# A nanobody against a DUF2383 domain-containing protein

The target is a DUF2383 domain-containing protein from Alphaproteobacteria: MTTQSTISTLNGLIKTTLDSMKGYEDAAKDAESTQFATMFAEFARDRSAAASDLQAEVRRLGGTPEDDSSFLAAAHRTFMDLKQAITGKDDKAIIQEVERGEDHIKAKFEDALRDSELEPSSRSAVEKAFVSVKEGHDKMSALKHSIA

The starting nanobody, numbered sequentially along its chain: DVQLVESGGGSVQAGGSLRLSCAASGKTDSIIIMGWFRQAPGKEREGVAAGFTLSGKTYYADSVKGRFTVSLDNAENTVYLQMNSLKPEDTALYYCAAAGLSGGYFSGQDMFDYWGQGTQVTVSS

Modelled complex:
């Protein structure tokens, strides 16, 4: 049994999920379409919930869960502001950029689920969070293709 | 396209100093932020420091604040990382990264479009 390996895997997923939560929060602020802004805000809440569930599993294992401690979050809003000052608002670009990030997070969850070292309860927690992640990924992928 | 080349890695005793450099070439006019990440064996890659190319505003991970300084030379399209008071836990492969107009909406490392190959820093006790 590799409890430390499971904690490390879970914390990697938590970090990526929190990064996506913040990305969706920023996308909601930047969207011109009210419909897209509402959708992005909903996905931000879904990612917050998924991260919280994974954090609870880390605590159950006696580990210290990753939290929102990245200094890059503070820089990210300024980066998006400067980028938009050059490019302007562009909902199509936001969708393409978010979808690219969704491919990465989906792949990370898939890799974790292929890991036979995950403890059964932790595998279940990852599977539950992955339902939410895959739903968001599939929606953004479909949306990206529809705006092509 | 942008290419990033790191240099300056090496081995030092704890308490020592190293200075890393990262030269950007190619379509560098679009780079908005440059920074440094590191990855120790068996660990996730983590952000170390970053700086905006125009304003010069800088950001640091709590673990390196006060010991590391990031600086940028826009004329040479180069970012530097001055690492002082080095500790064994600073041992890692250090990556230069840059984000431009195609930088992603997800924060963290997905924000960055361009990555160097990495330069090894080893701090012995």
């Amino acid at each position: 049994m590799t409890t430390q390996s499971t904690i490390s895997t879970l914390n990697g997923l938590i970090k990526t999920t929190l990064d996506s939560m913040k990305g969706y929060e920023d996308a909601a602020k930047d969207a011109e379409s009210t419909q897209f802004a509402t959708m992005f805000a909903e996905f931000a809440r879904d990612r917050s919930a998924a991260a919280s569930d994974l954090q609870a599993e880390v605590r159950r294992l006696g580990g210290t869960p990753e939290d929102d401690s990245s200094f890059l979050a503070a820089a990210h809003r300024t980066f998006m502001d400067l980028k938009q000052a050059i490019t302007g608002k562009d909902d199509k670009a936001i969708i393409q950029e978010v979808e690219r990030g969704e491919d990465h997070i989906k792949a990370k969850f898939e890799d974790a689920l292929r890991d036979s070292e995950l403890e059964p309860s932790s595998r279940s927690a990852v599977e539950k969070a992955f339902v939410s992640v895959k739903e968001g990924h599939d929606k953004m992928s479909a949306l990206k293709h529809s705006i092509a | 396209d942008v290419q990033l080349v790191e240099s300056g890695g090496g081995s030092v005793q704890a308490g020592g100093s190293l200075r890393l450099s990262c030269a950007a070439s190619g379509k560098t006019d679009s780079i908005i932020i440059m920074g440094w990440f590191r990855q120790a064996p068996g660990k996730e890659r983590e952000g170390v420091a970053a700086g905006f190319t125009l304003s010069g505003k800088t950001y640091y991970a709590d673990s390196v604040k006060g010991r590391f300084t990031v600086s940028l030379d826009n004329a040479e399209n180069t970012v530097y990382l001055q690492m002082n008071s080095l500790k064994p836990e600073d041992t890692a492969l250090y990556y230069c990264a840059a984000a431009g107009l195609s930088g992603g909406y997800f924060s963290g490392q997905d924000m960055f479009d361009y990555w160097g190959q990495g330069t090894q820093v080893t701090v012995s006790s």

Every structure and effect described here is a prediction, and none rests on a binding measurement.

## The CDR3 and CDR2 loops

Round 1 mutates binder Ser102 to Leu, in CDR3, and predicted affinity falls. Serine and leucine make the same hydrogen bond to target Arg100, because it comes from the backbone. The larger side chain adds no contact, and the contacts do not explain the loss.

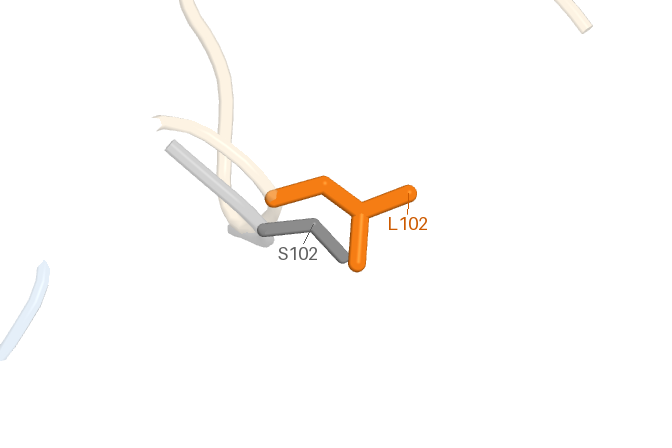
Ser102 to Leu, with the old side chain gray and the new one orange; target residues, blue in the close-ups, are too distant to appear here. Each close-up shows one of several predicted models, with close polar atoms joined by dashes; only those that persist from model to model count as bonds in the text.

Round 2 combines Phe52 to Met in CDR2 with Phe106 to Tyr in CDR3, and the pair is predicted to be strongly deleterious. Met52 keeps target Thr78, Phe79 and Leu82 but loses Ala75. Phe106 lies against target Ser20, Gly23, Tyr24, Val98, Gly101, Glu102 and Ile105, whereas Tyr106 reaches only Asp19, Ser20 and Gly101. The pocket may lack room for the hydroxyl, though either mutation could contribute.

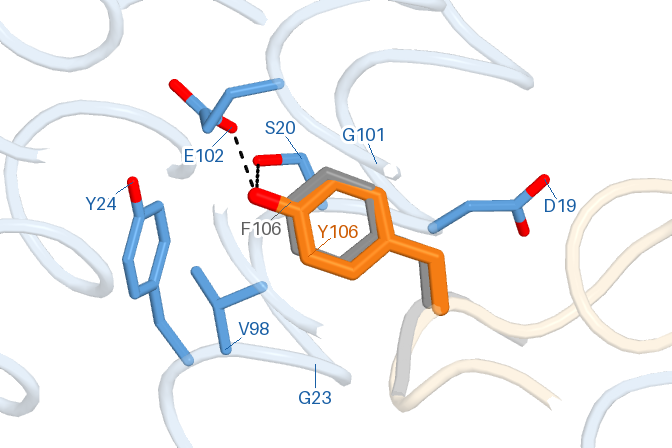
Phe106 to Tyr, with target Asp19, Ser20, Gly23, Tyr24, Val98, Gly101 and Glu102.

In round 3, Tyr105 to Phe in CDR3 makes the nanobody much less likely to bind, by the model. Tyr105 rests against target Asp26, Ala27, Asp30, Met80, Ile94, Glu97 and Val98, and hydrogen-bonds to Asp30 and Gln84. Phenylalanine keeps the backbone bond to target His76, but loses both side-chain bonds and shifts toward Gly23 and Tyr24. Binder Ser107 also loses a hydrogen bond to target Asp19. The hydroxyl probably anchors the ring and, through it, the surrounding loop.

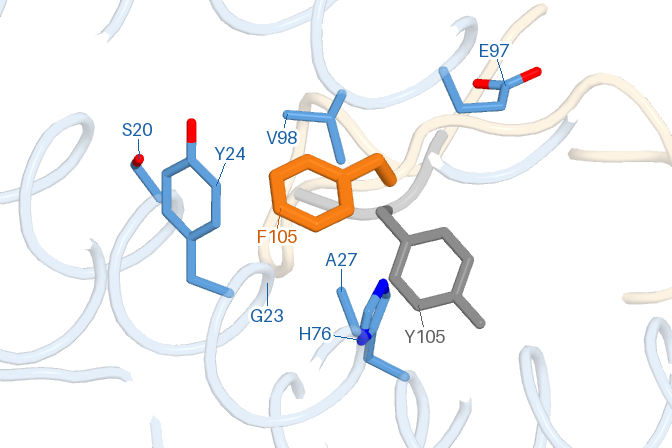
Tyr105 to Phe, with target Gly23, Tyr24, Ala27, His76, Glu97 and Val98.

Round 4 pairs Tyr59 to Val in CDR2 with Gly100 to Arg in CDR3. Predicted affinity falls sharply, and the model cannot place the nanobody reliably. Tyr59 covers target Phe71, Ala74 and Ala75, while Gly100 just grazes Phe79. Valine may be too short for its patch, or arginine too bulky for its place in the loop; the two effects cannot be separated.

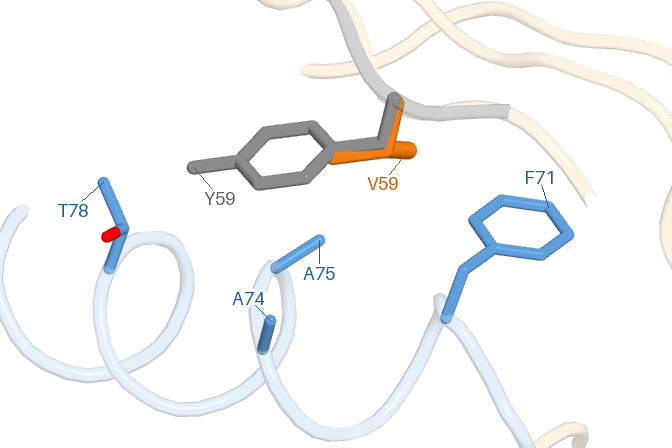
Tyr59 to Val, laid onto the earlier design's pose, with target Phe71, Ala74, Ala75 and Thr78.

## CDR3 between the target helices

Round 5 changes Tyr105 to Lys, which is predicted to be very harmful. No dependable binding pose emerges. A positive charge might seem suited to target Asp26, Asp30 and Glu97, but the site also contains nonpolar Met80, Ile94 and Val98. A flexible lysine presumably cannot replace a ring that fills this space while holding a hydroxyl in position.

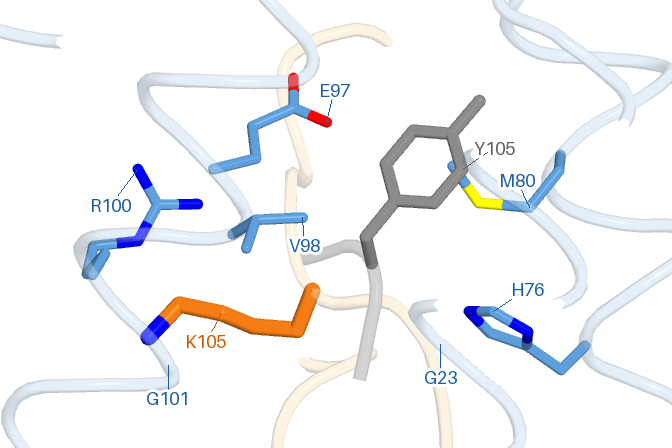
Tyr105 to Lys, laid onto the earlier design's pose, with target His76, Met80, Glu97, Val98 and Arg100.

With Phe106 to Ile and Ser107 to Thr in round 6, predicted affinity falls. Like the tyrosine of round 2, Ile106 touches only target Asp19, Ser20 and Gly101, giving up Tyr24, Val98 and the rest of the pocket. Thr107 retains serine's side-chain hydrogen bond to target Asp19 and its contact with His76, but loses the backbone-to-backbone bond with Asp19. Both residues branch close to the backbone, which may fit this loop poorly, and either could be responsible.

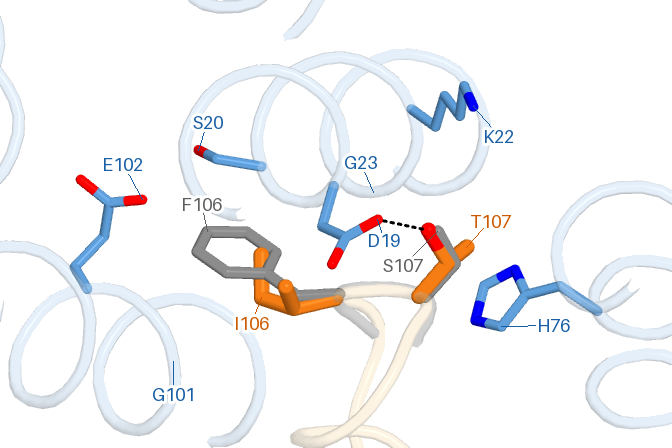
Phe106 to Ile and Ser107 to Thr, with target Asp19, Ser20, Gly23, His76 and Gly101.

Round 7 introduces Tyr105 to Arg and Gly108 to Arg, both in CDR3, and the model finds binding far less likely. The pose becomes uncertain. Tyrosine's ring and hydroxyl are gone, and a long charged chain replaces a glycine that only brushes target Asp19 and Leu72. The earlier results at 105 suggest that losing tyrosine is enough, so this says little about position 108.

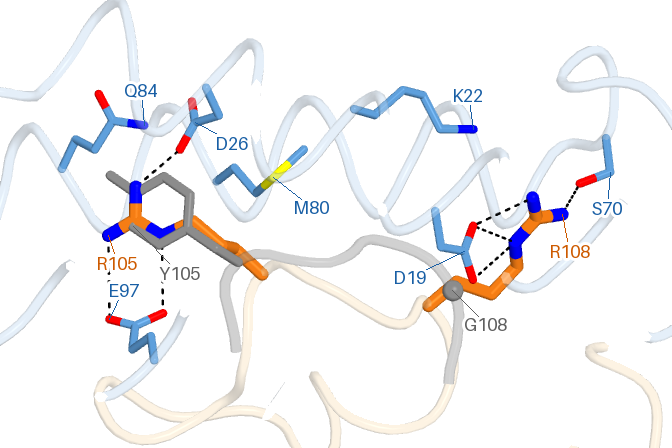
Tyr105 to Arg and Gly108 to Arg, with target Asp19, Lys22, Asp26, Met80, Gln84 and Glu97.

Gly104 to Tyr, the CDR3 mutation of round 8, is predicted to be highly deleterious. Gly104 lies in light contact with target His76, Phe79, Met80, Glu97 and Arg100, and the variant has no trustworthy pose. Light contact need not mean spare room: glycine may be what lets the loop pass so close to the target.

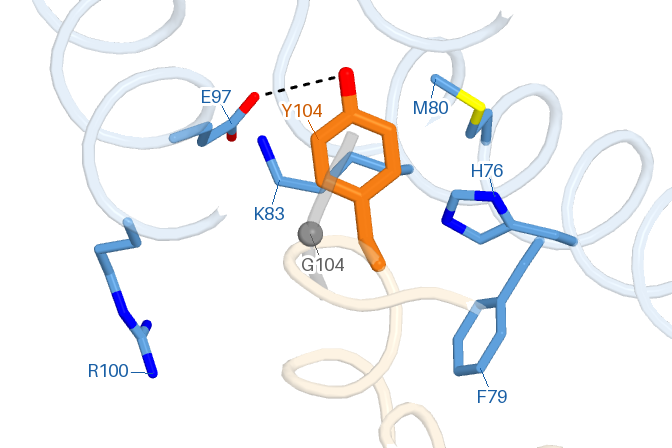
Gly104 to Tyr, with target His76, Phe79, Met80, Lys83, Glu97 and Arg100.

## Around target Ala75 and His76

Round 9 combines Tyr59 to Trp with Ser107 to His, and predicted affinity rises. Trp59 touches target Leu72 and Ala75, where tyrosine touched Phe71, Ala74 and Ala75, and binder Phe37 loses its contact with Leu72. His107 preserves the backbone bond to target Asp19. It trades serine's side-chain bond to Asp19 for hydrogen bonds to Asp26 and His76, and also reaches Lys22 and Ala73.

Histidine's ring can both donate and accept hydrogen bonds, which plausibly suits this polar spot, but neither mutation is tested alone. Both are carried forward in the best design so far.

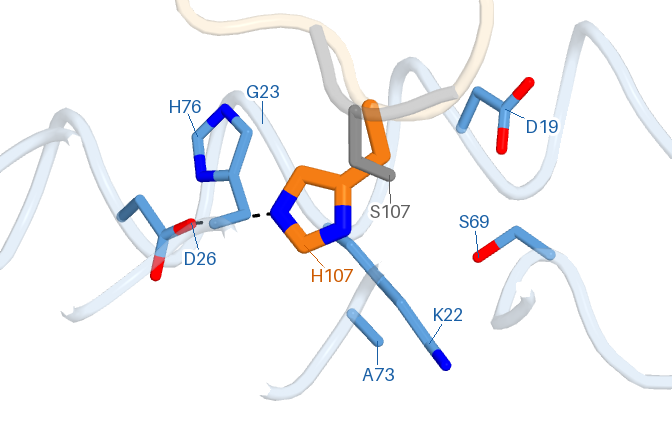
Ser107 to His, with target Asp19, Lys22, Asp26, Ala73 and His76.

Round 10 changes Tyr105 to His, and predicted affinity drops steeply, leaving the nanobody without a reliable placement. Histidine is aromatic and polar, but shorter than tyrosine. It probably cannot both cover target Ile94 and Val98 and reach the hydrogen-bond partners Asp30 and Gln84.

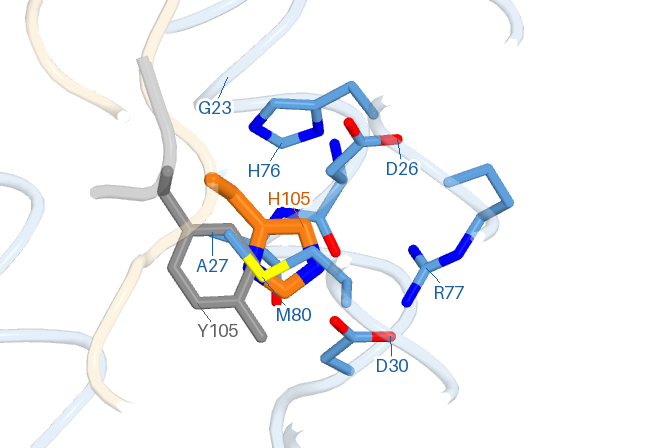
Tyr105 to His, laid onto the earlier design's pose, with target Asp26, Ala27, Asp30, His76 and Met80.

## CDR3 near target Lys83 and Glu97

In round 11, Leu101 to Tyr and Tyr105 to Glu are together predicted to be very harmful. The model settles on no convincing complex. Leu101, in CDR3, lies against target Lys83, Ile86 and Thr87, with a backbone hydrogen bond to Lys83. Glutamate at 105 would remove the ring and bring negative charge toward target Asp26, Asp30 and Glu97. That could account for the result, leaving the effect of Tyr101 unknown.

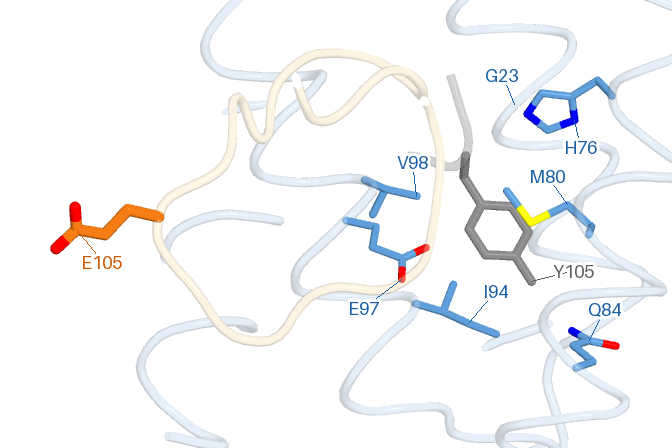
Tyr105 to Glu, laid onto the earlier design's pose, with target His76, Met80, Gln84, Ile94, Glu97 and Val98.

Round 12 makes the mutation Gly104 to Ser, and binding becomes much less likely, by the model. In the best design so far, the Gly104 backbone hydrogen-bonds to target His76. Serine loses this bond and forms one to the backbone of target Glu97. Binder Phe37 regains target Leu72, but binder Ile32 and Phe52 lose Leu82 and Ala75, respectively. Even a small side chain seems to disturb how the loop sits, consistent with round 8.

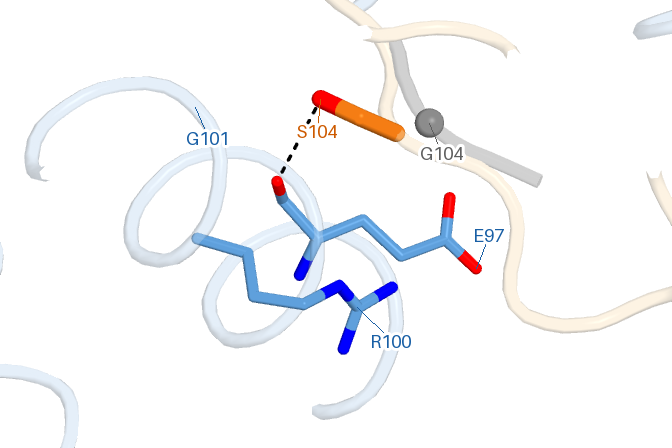
Gly104 to Ser, with target Glu97, Arg100 and Gly101.

Round 13 pairs Leu101 to Phe with Gly104 to Arg, and predicted affinity falls a long way. With the pose unresolved, neither the leucine's contacts with target Lys83, Ile86 and Thr87 nor the glycine's bond to His76 has a clear replacement. Since even serine is poorly tolerated at 104, arginine is the likelier cause, though Phe101 is not tested separately.

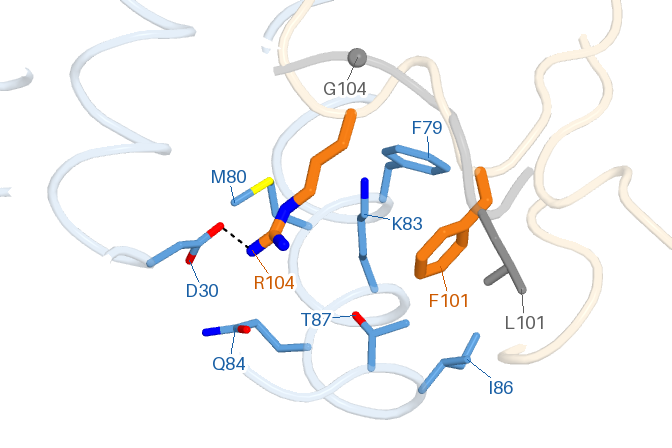
Gly104 to Arg and Leu101 to Phe, with target Phe79, Met80, Lys83, Gln84, Ile86 and Thr87.

## CDR2 and CDR3 along target Thr78 to Leu82

Round 14 brings together Phe52 to Ile and Tyr105 to Asn, a combination predicted to be strongly deleterious. Ile52 keeps target Thr78 and Leu82 but loses Ala75 and Phe79. Asn105 touches only target Glu97, with none of tyrosine's hydrogen bonds. Its neighbours loosen too: binder Leu101, Ser102 and Phe106 lose target Thr87, Arg100 and Tyr24, respectively. This spreading loss in CDR3 suggests that asparagine is the main problem.

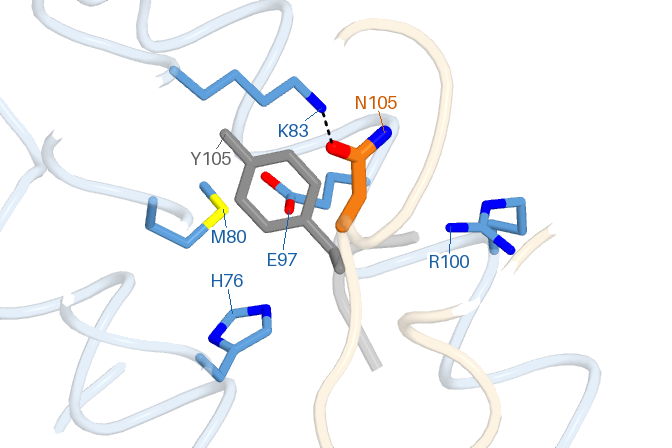
Tyr105 to Asn, with the old binder laid onto the new pose, beside target His76, Met80, Lys83, Glu97 and Arg100.

With Phe52 to Tyr and Gly104 to Tyr in round 15, the nanobody is far less likely to bind, by the model. Its position on the target is uncertain. Tyr52 would add a hydroxyl beside the largely nonpolar patch of target Ala75, Thr78, Phe79 and Leu82. However, Tyr104 alone has a similar effect in round 8, so Tyr52 cannot be judged.

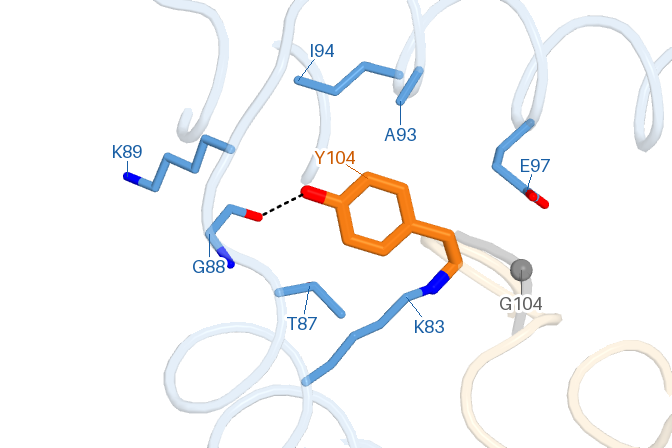
Gly104 to Tyr, with target Lys83, Thr87, Ala93, Ile94 and Glu97.

Round 16 changes Phe52 to Ile alone, and this is predicted to be beneficial. Isoleucine again holds target Thr78 and Leu82 while giving up Ala75 and Phe79. Around it, binder Ile33 gains target Ala75, Phe37 regains Leu72, and Trp59 reaches Thr78. The smaller side chain may let its neighbours settle closer to the helix. Ile52 is kept, and its benefit here points to Asn105 as the cause of the loss in round 14.

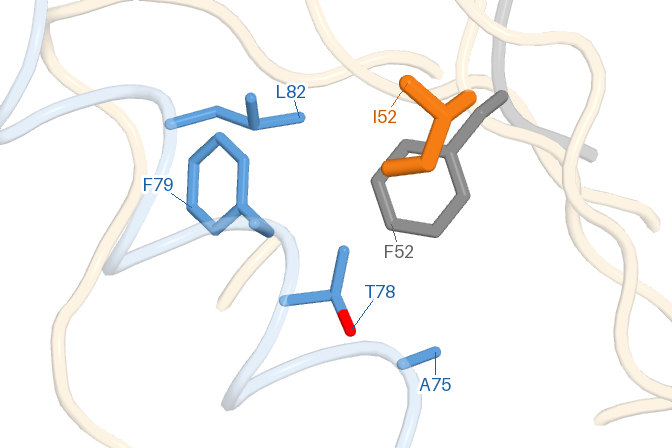
Phe52 to Ile, with target Ala75, Thr78, Phe79 and Leu82.

## What the target wants from a binder

The best design overall carries Phe52 to Ile, Tyr59 to Trp and Ser107 to His. It is predicted to bind better than the starting nanobody, with a confidently modelled interface.

Its sequence is: DVQLVESGGGSVQAGGSLRLSCAASGKTDSIIIMGWFRQAPGKEREGVAAGITLSGKTWYADSVKGRFTVSLDNAENTVYLQMNSLKPEDTALYYCAAAGLSGGYFHGQDMFDYWGQGTQVTVSS

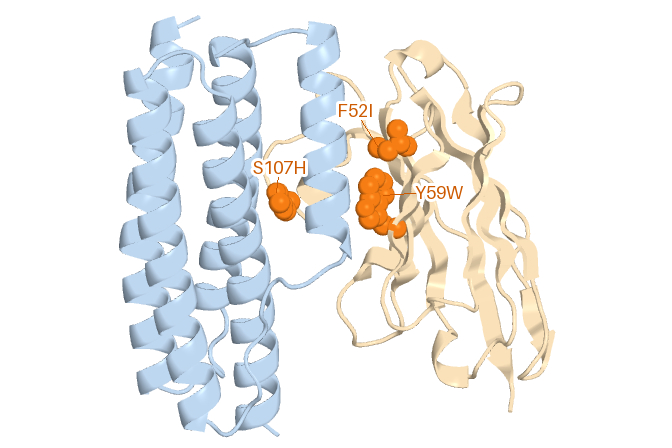
The final complex, with the target pale blue, the binder pale orange and the side chains that differ from the start as orange spheres.

The predictions favor a CDR3 built around Gly104, Tyr105 and Phe106. Position 104 appears to need no side chain at all. Position 105 needs tyrosine's ring against target Met80, Ile94 and Val98, and its hydroxyl for Asp30 and Gln84. Phenylalanine fills the pocket by target Tyr24 and Val98 best among the residues tried at 106, although the alternatives come only in paired mutations. At 107, the favored design has a histidine that bonds to target Asp26 and His76 while keeping the backbone bond to Asp19.

Along the target helix from Phe71 to Leu82, the predictions favor a compact hydrophobic residue at binder position 52 beside a large aromatic at 59, with the support for Trp59 shared with His107. Binder Ile32, Ile33, Leu101 and Met111 supply further nonpolar contact, and framework Glu44 forms a salt bridge with target Lys108.

They disfavor adding a side chain at 104, removing the hydroxyl at 105, replacing that tyrosine with a charged or shorter polar residue, and putting leucine at 102. Arginine at 100 or 108 and aromatics at 101 appear only in unfavorable pairs, so their individual effects remain open.